The target is a bacterial stress-response A/B barrel domain-containing protein.

Target sequence: MIKHVVVIKFKKDTGKNGIDKLEKKLGALPEQIAEIIKYEFGCDVLRSERSYDFTIVSVFDSLETLSKYIIHPKHQEVAGLIKEMSDSTIVVDFES

Starting minibinder sequence: SSSDEDAELAFLEEMLPHYERLDDYHRRNPGKLSPEFRAGFNALLRRTRREVARKRAAKAARS

Here is the predicted structure of the unmutated complex.
């Protein structure tokens, strides 16, 4: 199984409405994309100086099914929103 | 704005090497991904390469 972990630091001017929109679109993806085995996301709660703002933790069968997720039109729509909202993103893909 | 364009370029410059590594994986594992999905991934990769090149050129022209 592949665990796909994305961590996001939002732009300074990102408001609650922008985050709510992102969460609504993310929450719809598991029913739209069959390759998603598990899908969790949310805002950081500790808010320390080294904290990022948001994470998405997802599970796929393989790098092939991860690639199908990446190219899916509904994921690409969400990726575009993240591109507009983020100062920084980092990714770890690990097998477990 | 110019700072928004730079932020978008930085995002794409982070994503492109990630897509290139998946492309390398798919080249080393032919036939695992169907032709339709392989073509879809290739299209995303080419679009991302073009967008990065375009934004880099625009940034260089502003300096």
């Amino acid at each position: 199984m592949i665990k796909h972990v994305v961590v996001i630091k939002f732009k300074k001017d990102t408001g609650k409405n922008g985050i709510d929109k992102l969460e609504k679109k993310l929450g719809a993806l598991p029913e739209q994309i069959a390759e998603i085995i598990k899908y969790e996301f949310g805002c950081d709660v500790l808010r320390s100086e080294r904290s990022y703002d948001f994470t998405i933790v997802s599970v796929f069968d393989s790098l092939e099914t991860l690639s199908k997720y990446i190219i899916h039109p509904k994921h690409q729509e969400v990726a575009g929103l993240i591109k507009e909202m983020s100062d920084s993103t980092i990714v770890v893909d690990f097998e477990s | 704005s110019s700072s928004d364009e730079d932020a978008e370029l930085a995002f794409l410059e982070e994503m492109l090497p990630h897509y290139e590594r998946l492309d390398d994986y798919h080249r080393r594992n032919p036939g695992k991904l169907s032709p339709e999905f392989r073509a879809g991934f290739n299209a995303l990769l080419r679009r991302t390469r073009r967008e990065v090149a375009r934004k880099r050129a625009a940034k260089a022209a502003r300096s």

Every structure here is a prediction, and every effect on binding is computed from the modelled interface rather than measured.

Round 1 makes the binder changes Leu12Asp, His26Glu, Gly40Phe and Phe41Ile. On the first helix, Leu12 rests against target Lys83, while His26 touches target Glu64 and hydrogen-bonds to target Ser67. On the second, Phe41 lies against target Ile71, which Gly40 grazes. Predicted affinity falls sharply, and the starting design remains the reference, the best so far. No reliable complex emerges. An acid beside target Glu64 could be repelled, but the changes cannot be judged separately.

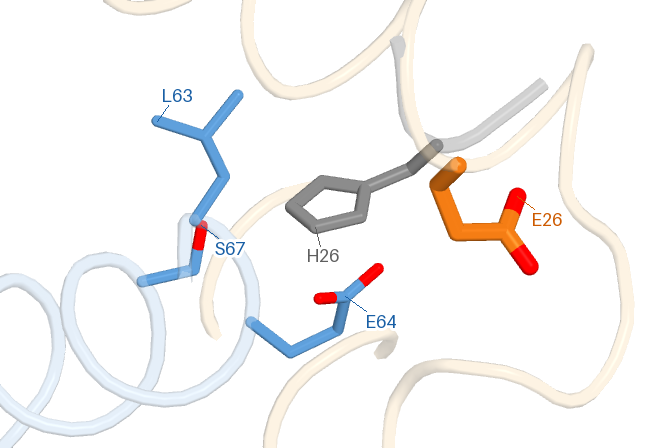
His26Glu overlaid on the reference pose near target Leu63, Glu64 and Ser67, with the old side chain gray, the new one orange and target residues blue. The close-ups each come from a single predicted structure, whose polar contacts are dashed; the discussion ignores those that don't recur across predictions.

Round 2 tries Tyr25His on the first helix. The tyrosine contacts target Leu63 and Glu64 and hydrogen-bonds to the latter. The variant is predicted to bind better and becomes the reference. Histidine keeps the Leu63 contact and the hydrogen bond without pressing against Glu64, so the smaller polar ring may fit more comfortably beside that acid.

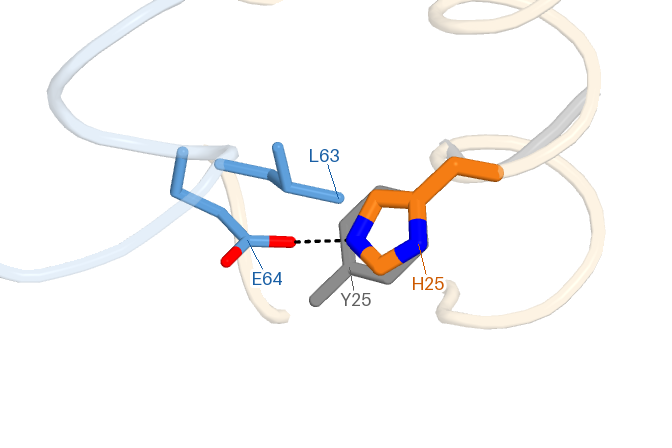
Tyr25His beside target Leu63 and Glu64.

Round 3 combines Leu12His, Glu14Asp, Lys32Leu and Arg47Tyr. Leu12 meets target Lys83, and Lys32, in the loop between the helices, meets target Glu64. Glu14 and Arg47 only brush target Thr89 and Gln76, respectively. This is a much poorer predicted binder and is dropped. Its position on the target is uncertain, though losing a positive charge near Glu64 is one plausible cost.

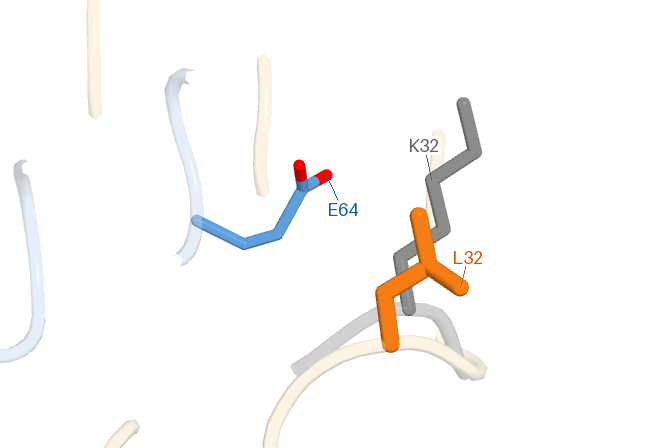
Lys32Leu next to target Glu64.

In round 4, Gly40Leu adds a side chain where the second helix just reaches target Ile71. The design underperforms in silico by a wide margin. Leu40 now sits against Ile71, and binder Leu44 loses its contact with that residue. Glycine probably leaves room for the helix to approach closely, so added bulk displaces existing packing.

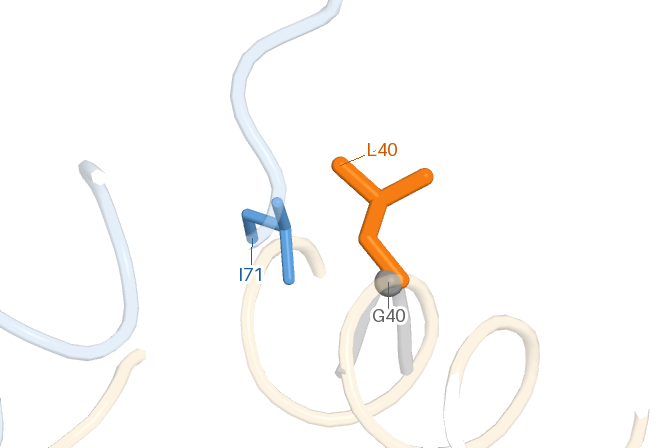
Gly40Leu with target Ile71.

Round 5 brings Glu8Gln, Leu12Phe, Leu22Ile and Phe37Val. Glu8 and Leu12 both contact target Lys83, Leu22 contacts target Leu63, and Phe37 spans target Lys68 and Ile71. Predicted affinity drops steeply. Gln8 hardly reaches Lys83, Phe12 has no stable partner, Ile22 only skims target Ser67 and Ile70, and Val37 lies on Ser67 and Lys68. Binder Phe11 also leaves target Ile82 and Thr89, and binder Leu33 leaves Lys68, suggesting a general loosening of the interface.

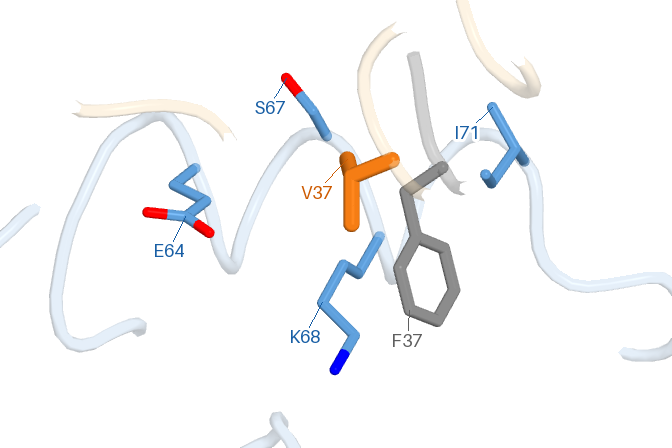
Phe37Val among target Glu64, Ser67, Lys68 and Ile71.

Round 6 tests Glu8Gln, Leu22Phe, Phe37Ile and Gly40Val. In the reference, Glu8 touches target Lys83, Leu22 touches target Leu63, and Phe37 covers target Lys68 and Ile71, with Gly40 close to the latter. The variant is predicted to bind far worse. The model cannot place it with confidence. Crowding at position 40 would agree with round 4, although the other changes may contribute.

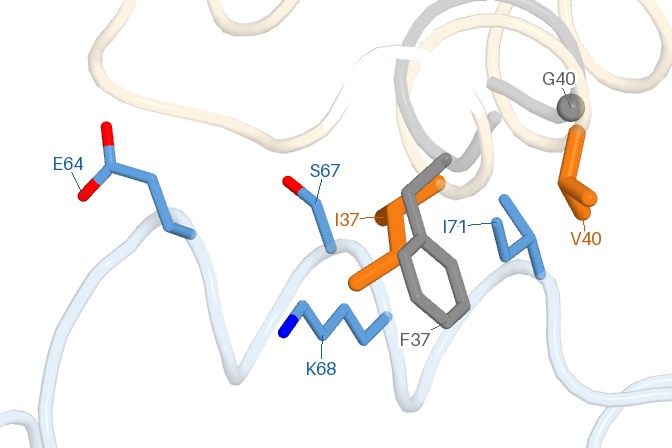
Phe37Ile and Gly40Val overlaid on the reference pose, with target Glu64, Ser67, Lys68 and Ile71.

Round 7 makes Leu22Trp alone, where the first helix leans on target Leu63. Predicted affinity falls a long way. There is no trustworthy bound structure to inspect, but the double ring of tryptophan may be too large for the space that leucine fills.

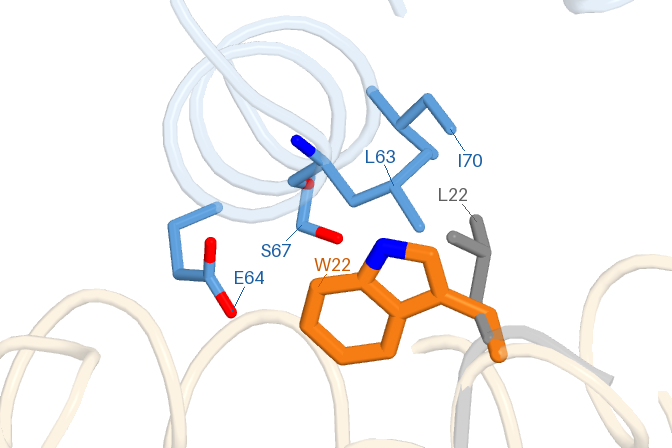
Leu22Trp superimposed on the reference pose near target Leu63, Glu64, Ser67 and Ile70.

Round 8 introduces Glu8Leu, His18Tyr, Tyr19Phe and Gly40Gln. Glu8 lies along target Lys83, His18 touches target Val91 and hydrogen-bonds to target Asp93, Tyr19 meets target Ile70, and Gly40 grazes target Ile71. The result is a poorer predicted binder. The new residues keep those contacts, with Tyr18 also pressing on Ile70 and Asp93, and Gln40 on Ile71. However, binder Asp4 loses its salt bridge to target Lys11, and binder Phe11 and Leu12 part from target Ile82 and Lys83, respectively. The local gains may come at the price of unseating the start of the first helix.

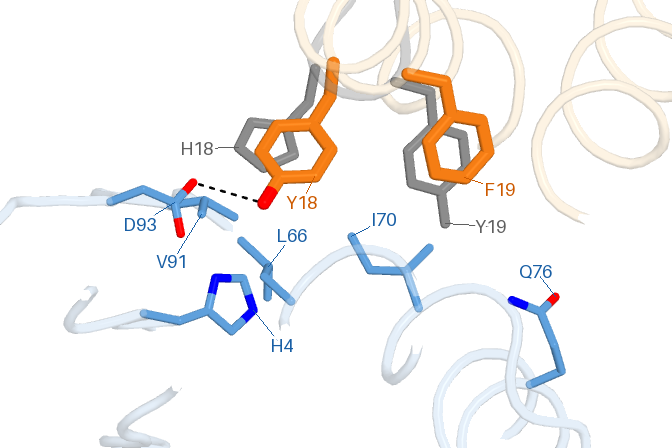
His18Tyr and Tyr19Phe with target His4, Leu66, Ile70, Gln76, Val91 and Asp93.

Round 9 applies Leu22Ile, reshaping the side chain that touches target Leu63 without altering its size. The design is predicted to bind worse. Ile22 gives up Leu63 for glancing contact with target Ser67 and Ile70. Meanwhile, binder Phe41 gains Ser67 and binder Leu44 loses target Gln76. Isoleucine branches closer to the backbone, which likely puts its bulk in the wrong place to meet Leu63.

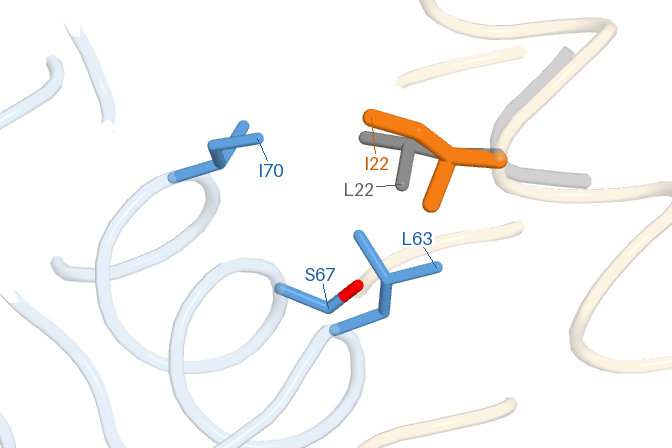
Leu22Ile near target Leu63, Ser67 and Ile70.

Round 10 tries Phe11Ile on the first helix, where the ring nestles against target Ile82, Lys83 and Thr89. Predicted affinity is about the same, and the reference keeps Phe11. Isoleucine holds on to Lys83 and exchanges the other partners for target Ser86 and Ser88. This patch appears to accept more than one hydrophobic shape.

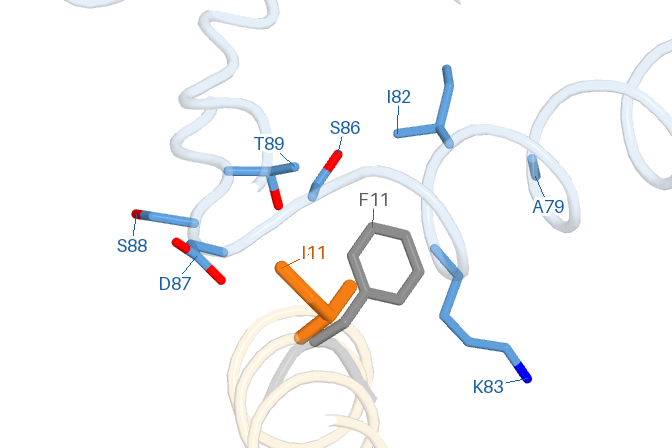
Phe11Ile with nearby target residues, including Ile82, Lys83, Ser86, Ser88 and Thr89.

Round 11 makes Phe37Asp, replacing a ring on the second helix that lies across target Lys68 and Ile71. The variant outperforms the reference in silico and takes its place, carrying His25 along. Asp37 stays against Lys68 and forms a salt bridge with it. Pairing the charges seems to outweigh both the lost Ile71 contact and the separation of binder Leu33 from Lys68.

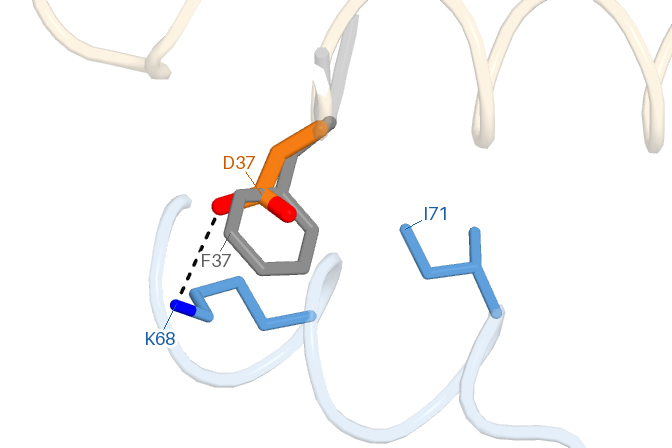
Phe37Asp beside target Lys68 and Ile71.

Round 12 combines Glu14Asp, His18Trp, Leu22Ala and Lys32Ala. Glu14 brushes target Thr89, His18 hydrogen-bonds to target Asp93, and Leu22 and Lys32 contact target Leu63 and Glu64, respectively. Predicted affinity falls heavily. Asp14 and Ala32 keep the old partners, Trp18 retains the hydrogen bond while lying against target Leu66, Ile70 and Asp93, and binder Phe41 picks up target Ser67. Ala22, however, has no consistent contact. The gap at Leu63 is a reasonable suspect, as is the missing lysine charge, but neither is isolated here.

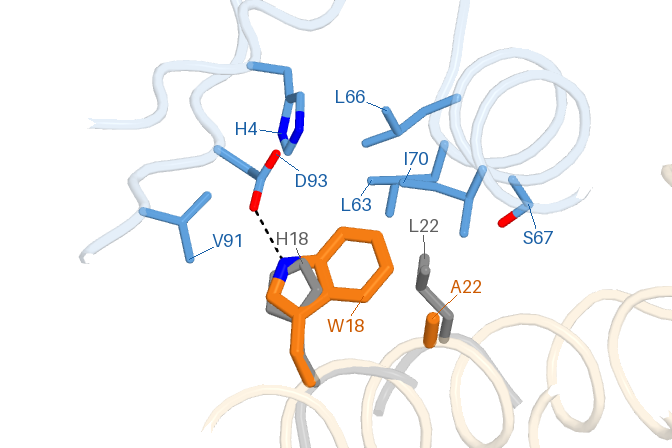
His18Trp and Leu22Ala among target residues including Leu63, Leu66, Ile70 and Asp93.

Round 13 tests Lys32Val, at the loop position that rests on target Glu64. The design underperforms in silico. Valine still touches Glu64, so a lost contact is not the explanation. The lysine may supply an attraction to the acid that a neutral side chain cannot.

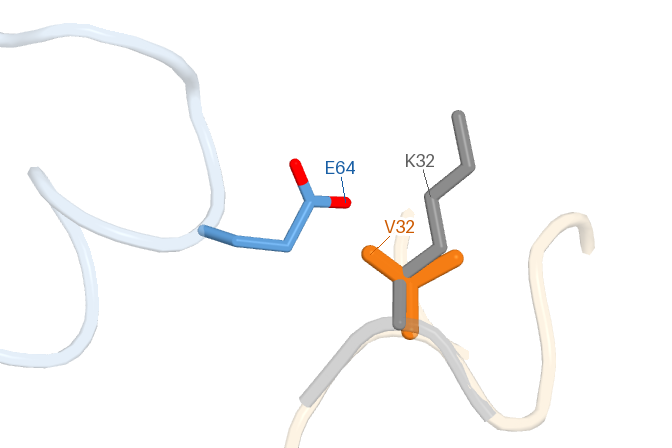
Lys32Val next to target Glu64.

Round 14 brings Ser2Asn, Glu8Ala, Tyr19Asn and Phe41Leu. Ser2 has no regular partner, while Glu8, Tyr19 and Phe41 touch target Lys83, Ile70 and Ile71, in that order. Predicted affinity rises, and all four changes enter the reference. Asn2 stays free, Ala8 and Leu41 keep the old partners, and Asn19 only skims Ile70. Binder His26 settles against target Ser67, while binder Leu44 eases off target Gln76. Smaller side chains at the interface may let the helices seat better, but no single change can take the credit.

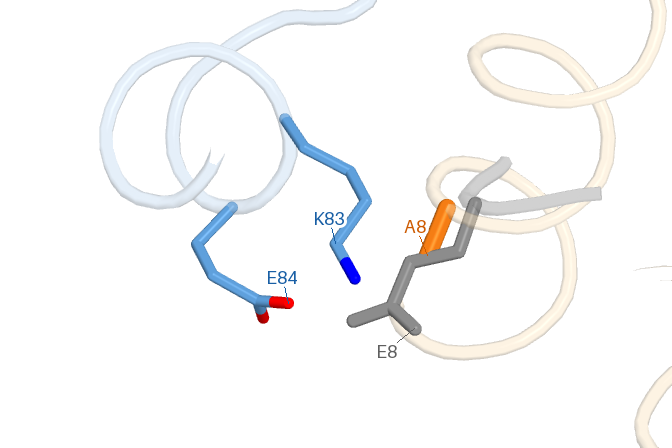
Glu8Ala near target Lys83 and Glu84.

Round 15 makes Asp4Asn, Lys32Arg, Leu33Tyr and Leu44Tyr. Asp4 forms a salt bridge with target Lys11, Lys32 and Leu33 sit against target Glu64, and Leu44 lightly touches target Ile70, Ile71 and Gln76. The variant is a far poorer predicted binder. No dependable arrangement of the complex is found. Removing the salt bridge and adding bulk at the other sites could both matter.

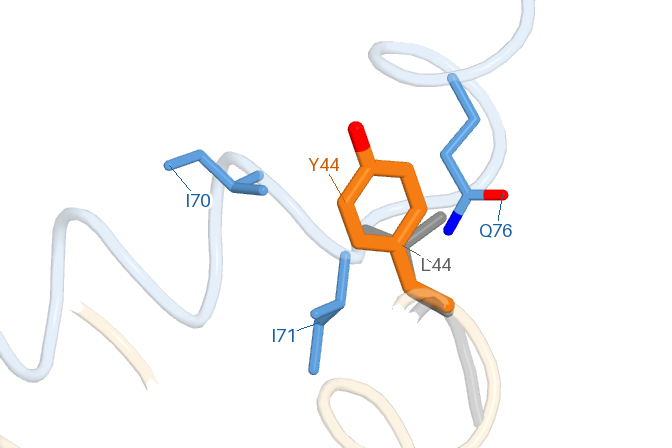
Leu44Tyr overlaid on the reference pose, with target Ile70, Ile71 and Gln76.

Round 16 tries Leu22Phe by itself, with the leucine now contacting target Leu63 and Ser67. The design is predicted to bind much worse. The ring keeps Leu63, leaves Ser67 and reaches target Leu66 and Ile70. These hydrophobic contacts look suitable and do not explain the loss, though the isoleucine and tryptophan results also suggest a site that is strict about shape.

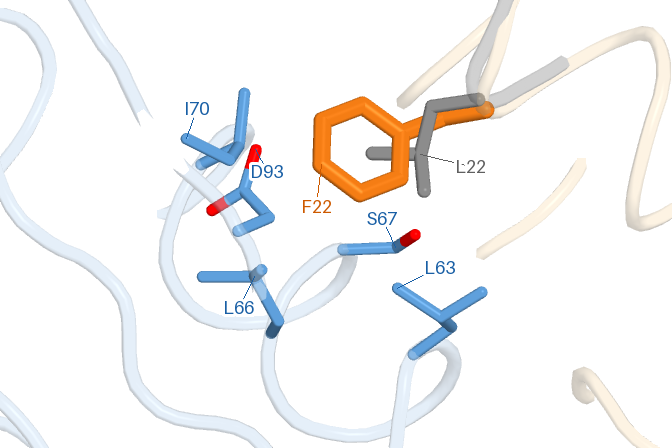
Leu22Phe among target Leu63, Leu66, Ser67, Ile70 and Asp93.

Round 17 combines His18Tyr, His26Tyr, Leu33Val and Asp37Glu. His18 touches target Val91 and hydrogen-bonds to target Asp93. His26 lies against target Glu64 and Ser67, hydrogen-bonding to the serine, and Leu33 also meets Glu64. Asp37 pairs with target Lys68 and now touches target Ile71 as well. Predicted affinity falls far below that of the reference. The placement is too uncertain to read contacts from, but longer side chains could upset the geometry of the polar interactions.

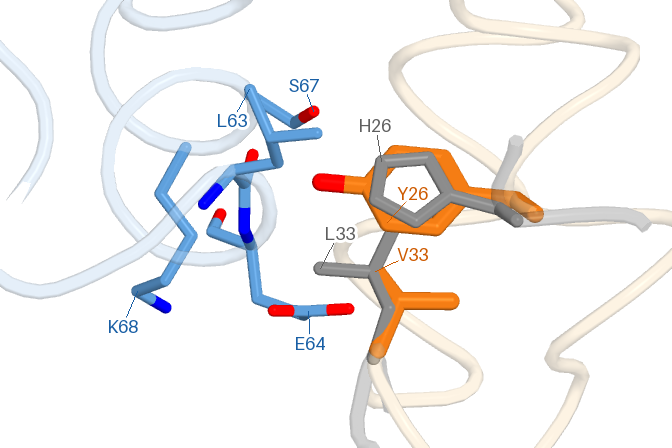
His26Tyr and Leu33Val superimposed on the reference pose near target Leu63, Glu64, Ser67 and Lys68.

Round 18 makes Leu12Tyr, where the first helix rests on target Lys83. The variant is predicted to bind worse and is set aside. Tyr12 still contacts Lys83, but the salt bridge between that lysine and binder Glu51 disappears. The larger ring may steer the lysine away from its partner on the second helix.

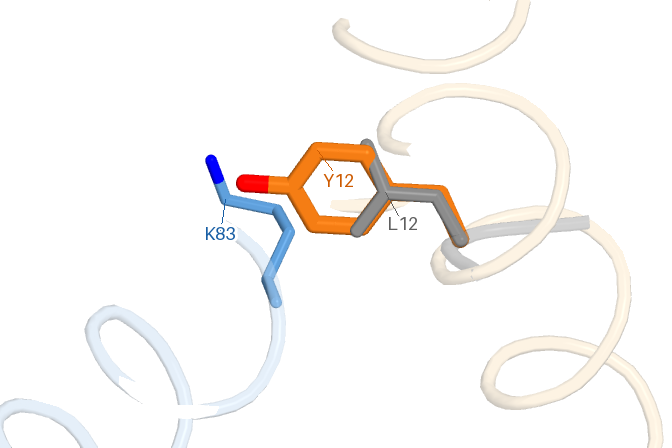
Leu12Tyr beside target Lys83.

The best design overall is the reference from round 14, which carries Ser2Asn, Glu8Ala, Tyr19Asn, Tyr25His, Phe37Asp and Phe41Leu. It is predicted to bind far better than the start, and its interface is modelled with confidence.

Final sequence: SNSDEDAALAFLEEMLPHNERLDDHHRRNPGKLSPEDRAGLNALLRRTRREVARKRAAKAARS

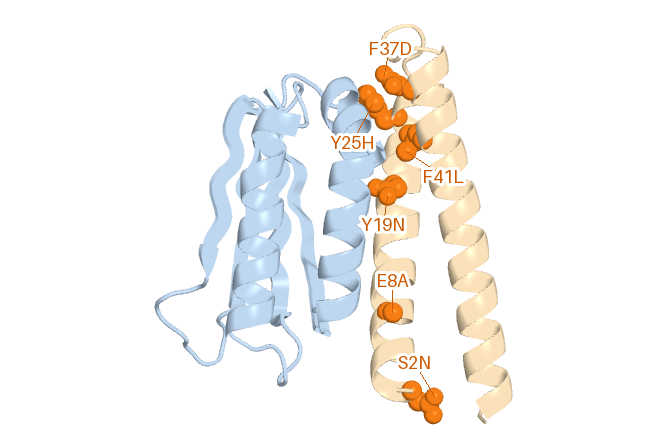
The whole final complex, with the target pale blue, the binder pale orange and side chains that differ from the start as orange spheres.

Against this target, the predictions favor modestly sized hydrophobic side chains combined with well-placed polar ones. On the binder's first helix, position 22 is best as leucine against target Leu63 and Ser67. Position 11 accepts phenylalanine or isoleucine near target Lys83, and leucine at 12 suits the same lysine. Histidine is preferred to tyrosine at 25, where it touches Leu63, although its hydrogen bond to target Glu64 is absent from the final model. Binder His18 and His26 hydrogen-bond to target Asp93 and Ser67, respectively, but neither is tested alone. On the second helix, the favored design has Gly40 and Leu41 by target Ile71, and Arg47 hydrogen-bonded to target Gln76.

The predictions also favor answering the target's charges. The clearest case is aspartate at binder position 37, opposite target Lys68. Binder Asp4 and Glu51 likewise pair with target Lys11 and Lys83, and binder Lys32 sits with Leu33 beside target Glu64. The smaller residues at 8, 19 and 41 are supported only as a group, together with Asn2. The models argue against enlarging or rebranching Leu22, adding bulk at 40, putting tyrosine at 12 or trading Lys32 for a hydrophobic residue. Extra contact from a larger side chain is no assurance of higher predicted affinity, especially when it costs an interaction elsewhere.